# Reading a nanobody interface on a bacterial RNA-binding protein

The target is an RNA-binding protein from Betaproteobacteria, or possibly one domain of it. Its binding site combines helices, strands and loops, offering hydrophobic side chains, acidic groups and exposed backbone.

Target sequence: MSPIPATPFALRGEHITLDALLKATGLAGSGGEAKMLIQDGQVQVNGSPETRRGRKLRAGDEVVLGTARVLLQAGPAA

The binder is a nanobody, numbered sequentially rather than by an antibody scheme.

Starting sequence: QVQLQESGGGLVQAGGSLRLSCAASGSISSDYTMGWYRQAPGKQREFVAISLGDVTLPAGSVKGRFTISRDNAKNTVYLQMNSLEPEDTAVYYCNVRNIGNNYWGQGTQVTVSA

Predicted starting complex, target first:
């Protein structure tokens, strides 16, 4: 078990957009849901609400939605 | 493993109300998102309302008319649908998910007649 409570997410490239992250992790069931969650201010990036669904996320960024916390990490084979 | 059992769909006249229920079997925790989606003929499936922790988020088209709630002791999510309109006619699906797990019900038909 990781010593931190966040779920790690390994990037496959340089970045992932916030809406794509929510879909890839299963925190949102569709693009429309991801858009609404983000635009309603329910999603935090690095401790601040983020309303741009296209916000680019890179290694070291942290995303919070409800009780879920995701930590972006560099991919092992980038 | 989670199995979902939906109930409460049916035929209702415009202006009426229905309450959908979805009971999840198996072990789920408060960090699962539980919610309702719908798909009308010829349209893409759209979210209706979700519940995650203390957060509820109704879709804009149903805000003020539909209320999602959950009973974590019974592993059950509810959708109270008021002021129903013919445009609400669709198959309504229960969904339970977290990171790495995604479960869908078989759907229940809601038909709203003019």
């Amino acid at each position: 078990m990781s010593p931190i409570p966040a779920t790690p997410f390994a990037l496959r490239g340089e970045h992932i957009t916030l809406d794509a992250l929510l879909k890839a992790t299963g925190l949102a069931g569709s693009g429309g849901e991801a858009k609404m969650l983000i635009q309603d201010g329910q999603v935090q990036v690095n401790g601040s609400p983020e309303t741009r669904r296209g916000r680019k996320l890179r290694a070291g960024d942290e995303v919070v939605l409800g009780t879920a916390r995701v930590l972006l990490q560099a991919g092992p084979a980038a | 493993q989670v199995q979902l059992q939906e109930s409460g769909g049916g035929l209702v006249q415009a202006g009426g109300s229905l309450r959908l229920s979805c009971a999840a079997s198996g072990s789920i925790s408060s960090d699962y998102t539980m919610g309702w989606y719908r798909q009308a003929p010829g349209k893409q499936r759209e979210f209706v309302a979700i519940s995650l922790g203390d957060v509820t988020l109704p879709a804009g088209s149903v805000k003020g008319r539909f209320t999602i709630s959950r009973d974590n002791a019974k592993n059950t999510v509810y959708l109270q649908m008021n002021s129903l309109e013919p445009e609400d006619t669709a198959v309504y699906y229960c969904n339970v998910r977290n990171i790495g797990n995604n479960y869908w019900g078989q759907g229940t038909q809601v038909t709203v007649s003019a």

At the start, the binder's framework residues Y37 and F47 sit against the helix carrying target E33. CDR2 meets target L37, Q42 and L65, while CDR3 reaches the loop from target G26 to G29.

Every structure here, and every gain, loss or tie, is a computational estimate rather than a measurement. Each design is built on and compared with the best so far, called the reference. Mutations always refer to the binder.

## Contacts across the three CDR loops

The first design is S30L/I99M/G100Y. In CDR1, S30 has no stable partner; in CDR3, I99 rests on target T7 and L27, and G100 grazes target T25. The model predicts unaltered binding, so the starting sequence remains the reference. The binder shifts: L30 makes a backbone hydrogen bond to target T67, M99 moves onto target T25, and Y100 finds no lasting contact. Binder R97 loses its hydrogen bond to target L27, so gains and losses may cancel.

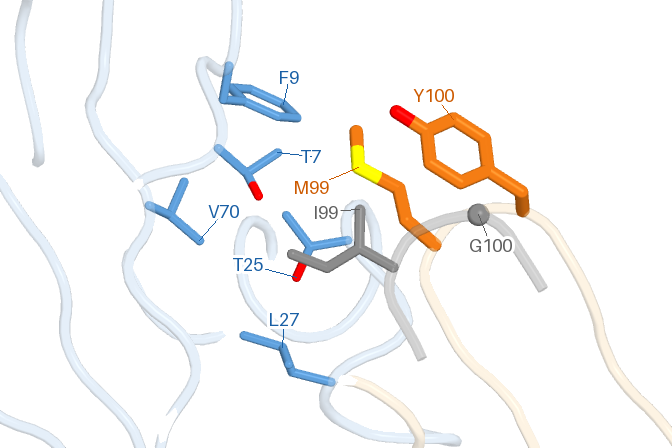
I99M and G100Y near target T7, F9, T25 and L27, with old side chains gray, new ones orange and target residues blue. These views use one predicted model apiece and draw its polar contacts as dashes; the text goes by what most predictions agree on, which may be fewer bonds.

L52F enlarges a CDR2 leucine that lies against target L65. Predicted binding is about equivalent, and the reference stands. The phenylalanine keeps L65 and also reaches target L37 and Q42, but a wider footprint does not necessarily mean a better fit.

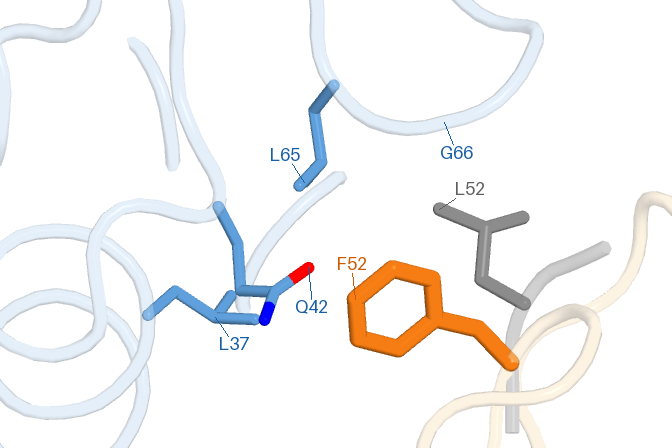
L52F beside target L37, Q42, L65 and G66.

D31T/G100Y changes two peripheral residues: D31 brushes target T67, and G100 brushes target T25. With both mutations in place, affinity is expected to be lower. The binder can no longer be placed reliably, and such light original contacts do not explain why.

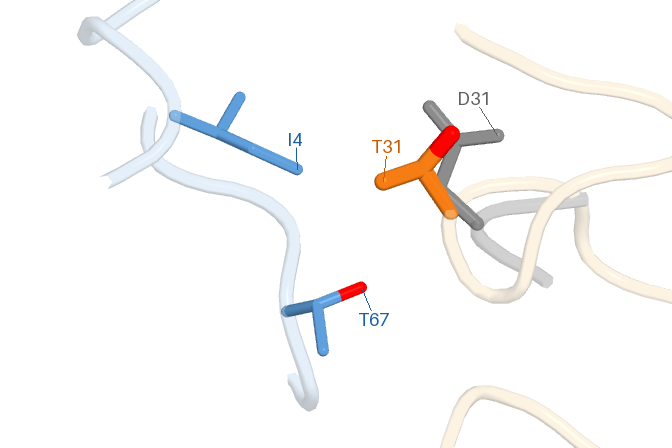
D31T near target I4 and T67.

In L57H/N98T, the CDR2 leucine being replaced lies on target L37 and D40, while N98 in CDR3 only skims target T25 and G26. The pair is predicted to weaken binding, and no dependable pose emerges. A polar histidine may suit target L37 poorly, although either mutation could be responsible.

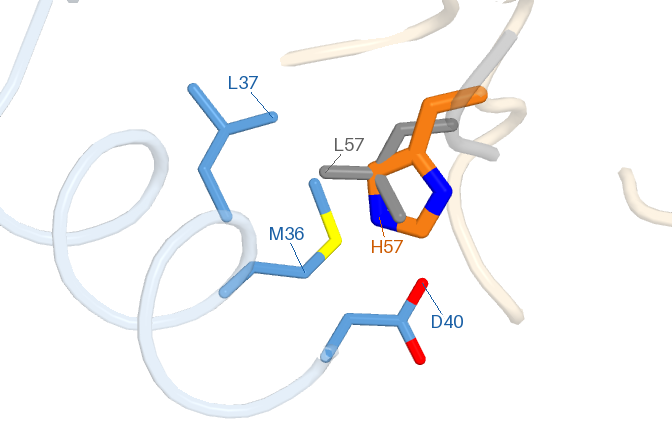
L57H beside target M36, L37 and D40.

T33D/R97Y/G100L replaces binder T33 and G100, which lightly touch target L27 and T25 respectively, along with R97. That arginine forms a salt bridge with target E33, hydrogen-bonds to the backbone of target G26 and L27, and lies against target A28 and G29. The prediction classes this variant as affinity-lowering, with an uncertain pose. Removing a positive charge and adding a negative one plausibly suits this acidic site badly, but the three effects cannot be separated.

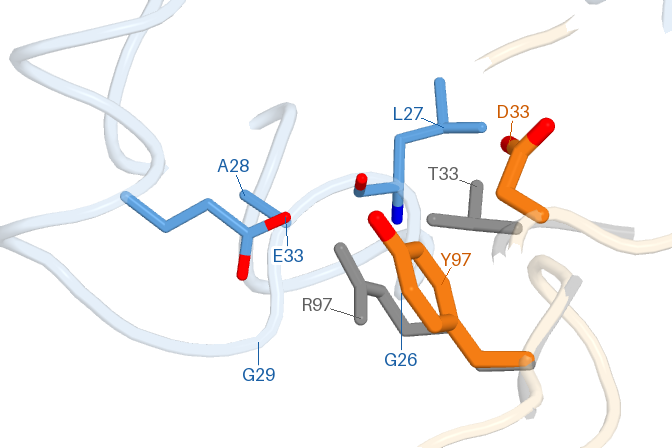
R97Y and T33D, laid onto the reference pose, with target G26 to G29 and E33.

## Around target T25 and the neighbouring loops

P58Y/I99M/G100Y combines the CDR3 mutations seen earlier with a change at P58, which has no consistent contact. As before, I99 starts on target T7 and L27, and G100 near target T25. We would expect stronger binding from this design, and it becomes the reference.

M99 now nestles against target F9 and T25, and its backbone hydrogen-bonds to the backbone of T25. The new tyrosines only graze the target, Y58 at M36 and Y100 at T7. Elsewhere, binder S30 gains a backbone hydrogen bond to target T67 and binder V55 reaches target L65 and G66, while a few contacts, including binder R97's bond to target L27, disappear. The gain may reflect this overall reseating, since the same CDR3 pair gave no net benefit alongside S30L.

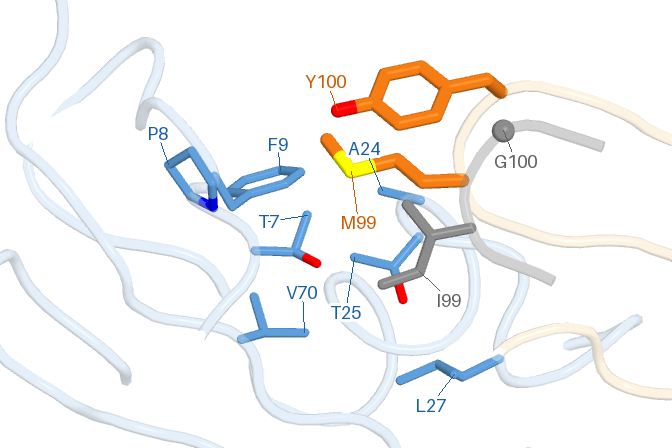
I99M and G100Y with target T7, F9, A24, T25 and L27.

N98L puts a hydrophobic side chain in place of an asparagine that just touches target T25 and G26. The model returns impaired binding and no convincing placement. Both designs that replace N98 lose their pose, so it may help shape CDR3; its target contacts alone offer no explanation.

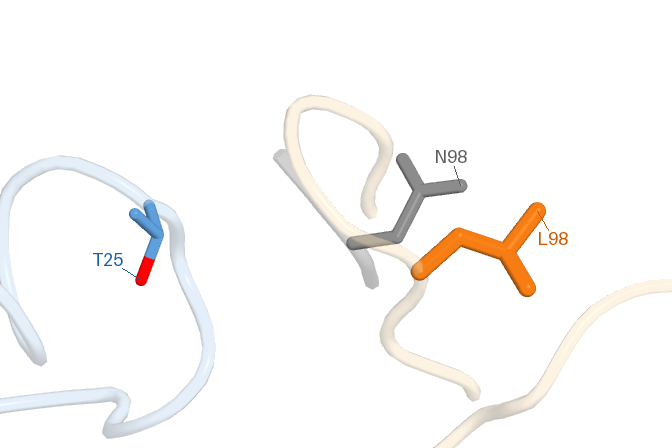
N98L next to target T25.

M99I restores the original residue, replacing the methionine that contacts target F9 and T25 and shares a backbone hydrogen bond with T25. Against the reference, the predicted result is worse. Isoleucine touches only target T7, and the hydrogen bond is gone. This single mutation supports a role for M99, whose flexible, unbranched side chain probably lets the backbone settle against the target.

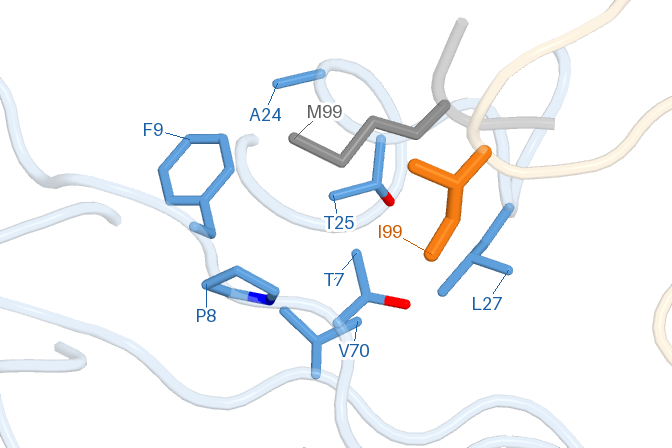
M99I among target T7, F9, A24, T25 and L27.

D31T now appears alone, replacing the aspartate that skims target T67. With threonine there, computed affinity is higher, and this design becomes the reference. T31 makes only faint contact with target I4 and T67, so shedding a negative charge may matter more than packing. Yet D31T with G100Y fared worse in the starting sequence, which suggests that the benefit depends on the surrounding residues.

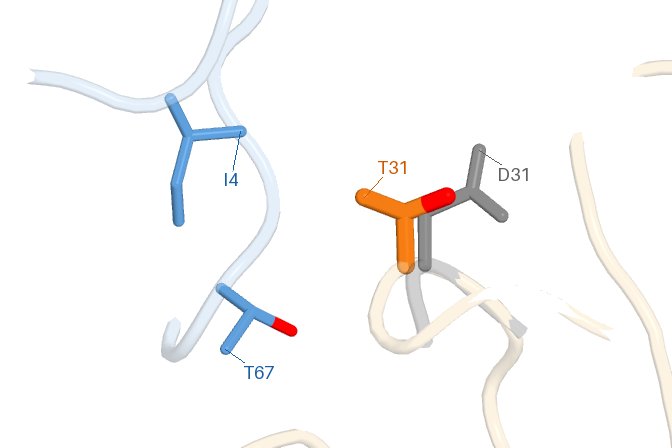
D31T alongside target I4 and T67.

R97H changes only the arginine, which at this stage lies against target G26, hydrogen-bonds to its backbone and pairs with target E33. The mutation weakens predicted binding greatly, leaving no trustworthy pose. Histidine is shorter and mostly uncharged at neutral pH, so it probably cannot serve both the backbone and the glutamate.

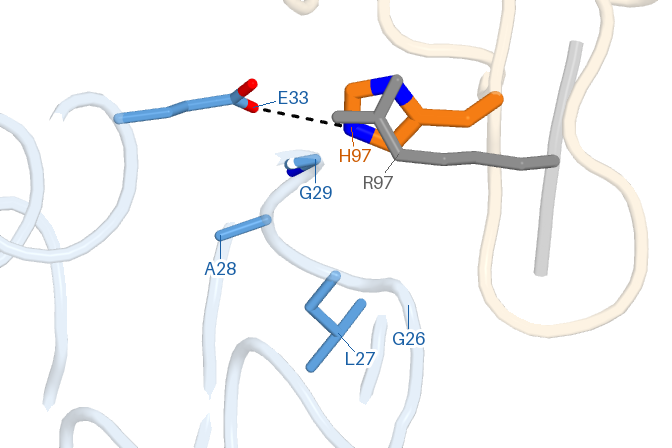
R97H beside target G26 to G29 and E33.

## CDR1 and CDR2 beside target L27 and T67

S30L/T33V makes CDR1 more hydrophobic. Binder S30 has a backbone hydrogen bond to target T67, and binder T33 sits at the edge of target G26 and L27. The variant is modelled as strongly affinity-enhancing and becomes the reference. L30 retains the hydrogen bond, while V33 packs against target L27. Valine resembles threonine with a methyl in place of the hydroxyl, a sensible match for a leucine, though neither mutation can take sole credit.

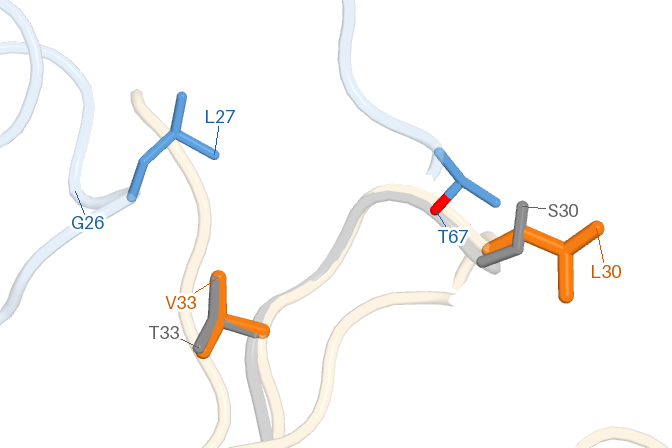
T33V and S30L with target G26, L27 and T67.

L52F returns in this new background, where the leucine still rests on target L65. Here we would expect far weaker binding than the reference's. The ring contacts target L27, L65 and G66, while binder V55 loses target Q42 and binder M99 loses target T7. Earlier, the ring reached toward target L37 at no apparent cost; in this arrangement its bulk seems to displace other contacts.

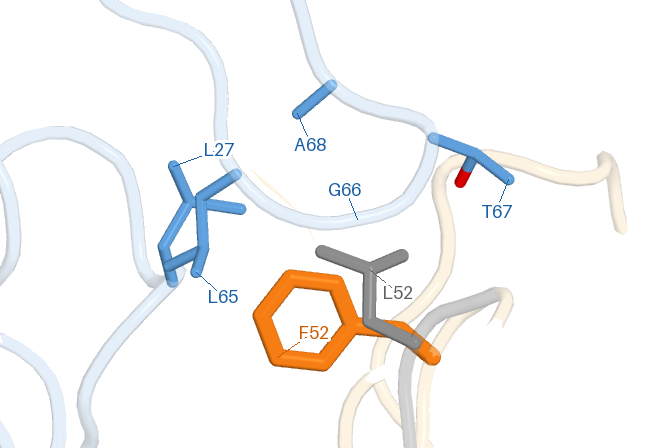
L52F near target L27 and L65 to A68.

G53L adds a side chain to a CDR2 glycine lying just within reach of target T67. The model reports severely impaired binding. The leucine does meet T67, and binder M99 gains target F9, but M99 loses target T7 and binder V55 leaves target G66. Glycine may provide clearance or a backbone shape that leucine cannot.

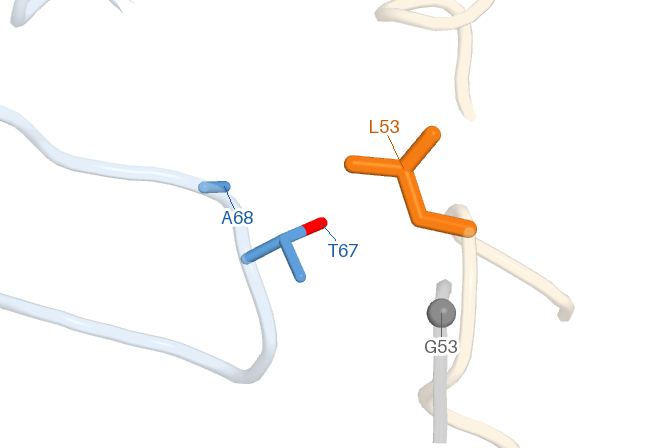
G53L next to target T67 and A68.

## Hydrogen bonds to the target's loops

L30F/D54L/R97N alters all three CDRs. L30 has its backbone bond to target T67, D54 grazes target G66, and R97 links target G26 and E33. The computed comparison is far worse, and the binding geometry becomes uncertain. Asparagine lacks arginine's reach and charge, which could be explanation enough, so little is learned about the other two mutations.

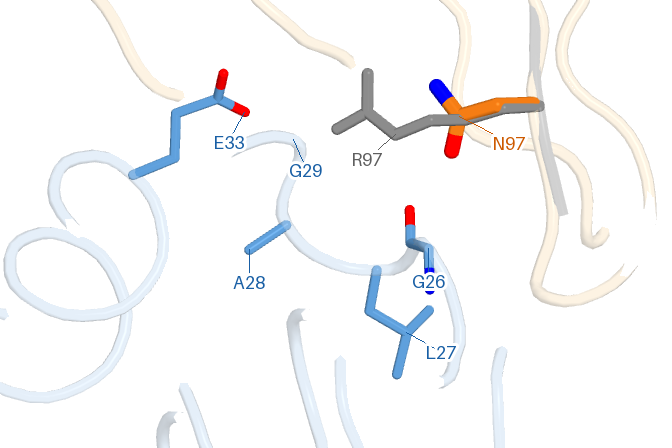
R97N, laid onto the reference pose, with target G26 to G29 and E33.

L30S/T31I/M99I replaces L30, hydrogen-bonded to target T67; T31, which brushes that same residue; and M99, which contacts target T7 and T25 and pairs with the T25 backbone. Once these mutations are in, predicted affinity is much lower. S30 and I31 have no lasting contacts, and I99 keeps the packing without the hydrogen bond. Binder Y32 gains contacts with target T25, L27 and A68, but binder T56 loses its backbone bond to target Q42. Those missing backbone bonds plausibly outweigh the additions.

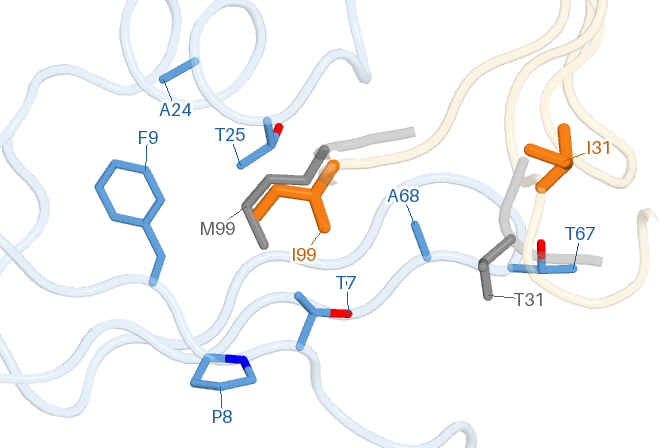
M99I and T31I with target T7, F9, T25, T67 and A68.

V55N/T56N/R97F changes V55, which covers target Q42, L65 and G66; T56, with its backbone bond to Q42; and R97, the partner of target G26 and E33. The combination is predicted to weaken binding sharply, with no well-defined pose. Phenylalanine cannot form a salt bridge and asparagine is a poor partner for target L65, so several losses may add up.

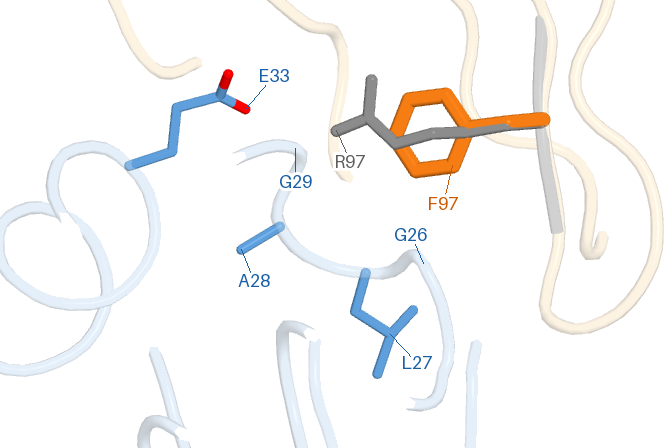
R97F, placed on the reference pose, with target G26 to G29 and E33.

L30M exchanges the leucine whose backbone bond reaches target T67 for a more flexible hydrophobic residue. It is modelled as roughly affinity-preserving, so the reference is kept. Methionine retains the bond and adds packing against T67 without evident benefit.

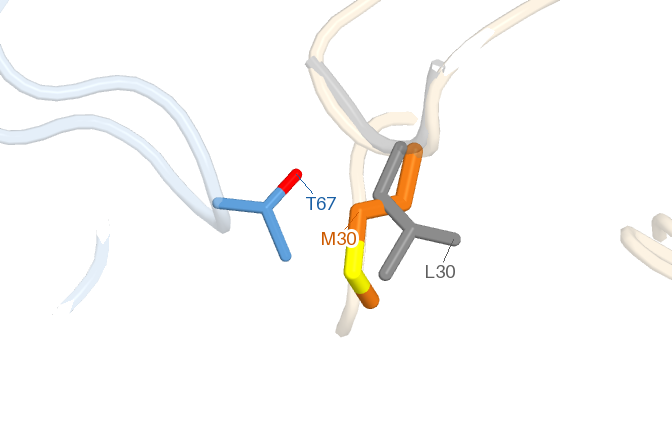
L30M beside target T67.

## The whole interface

The best design overall carries S30L/D31T/T33V/P58Y/I99M/G100Y. It has a confidently modelled interface and is predicted to bind far better than the starting nanobody.

Final sequence: QVQLQESGGGLVQAGGSLRLSCAASGSISLTYVMGWYRQAPGKQREFVAISLGDVTLYAGSVKGRFTISRDNAKNTVYLQMNSLEPEDTAVYYCNVRNMYNNYWGQGTQVTVSA

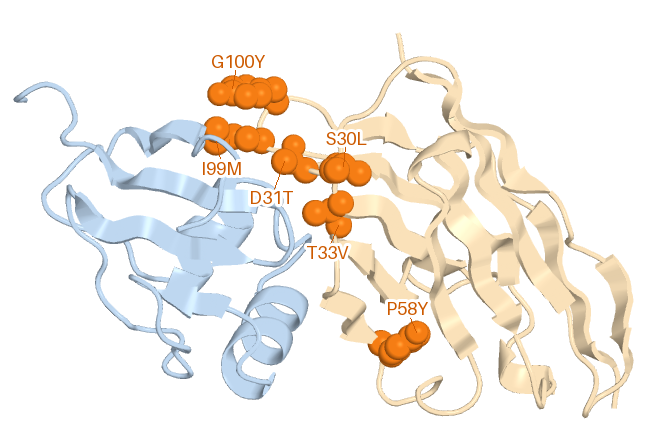
The final complex, with the target pale blue, the binder pale orange and side chains that differ from the start shown as orange spheres.

The predictions favor a long, positive side chain at binder position 97, joining target E33 to the G26 backbone; every design lacking this arginine loses its pose. They also favor methionine over isoleucine at 99, against target T7 and T25, and keeping N98 between the two.

In CDR1, the preferred combination is leucine or methionine at 30, with a backbone bond to target T67, threonine at 31, and a small hydrophobic valine at 33 against target L27. In CDR2, binder L52 and V55 cover target L65, binder I50 and L57 cover target L37, and binder T56 makes a backbone bond to target Q42. Framework Y37 and F47 meet the helix at target E33, though neither was varied.

The changes to avoid, by these predictions, are replacing binder R97 or N98, adding bulk at 52 or 53, and trading backbone hydrogen bonds for extra side-chain contact.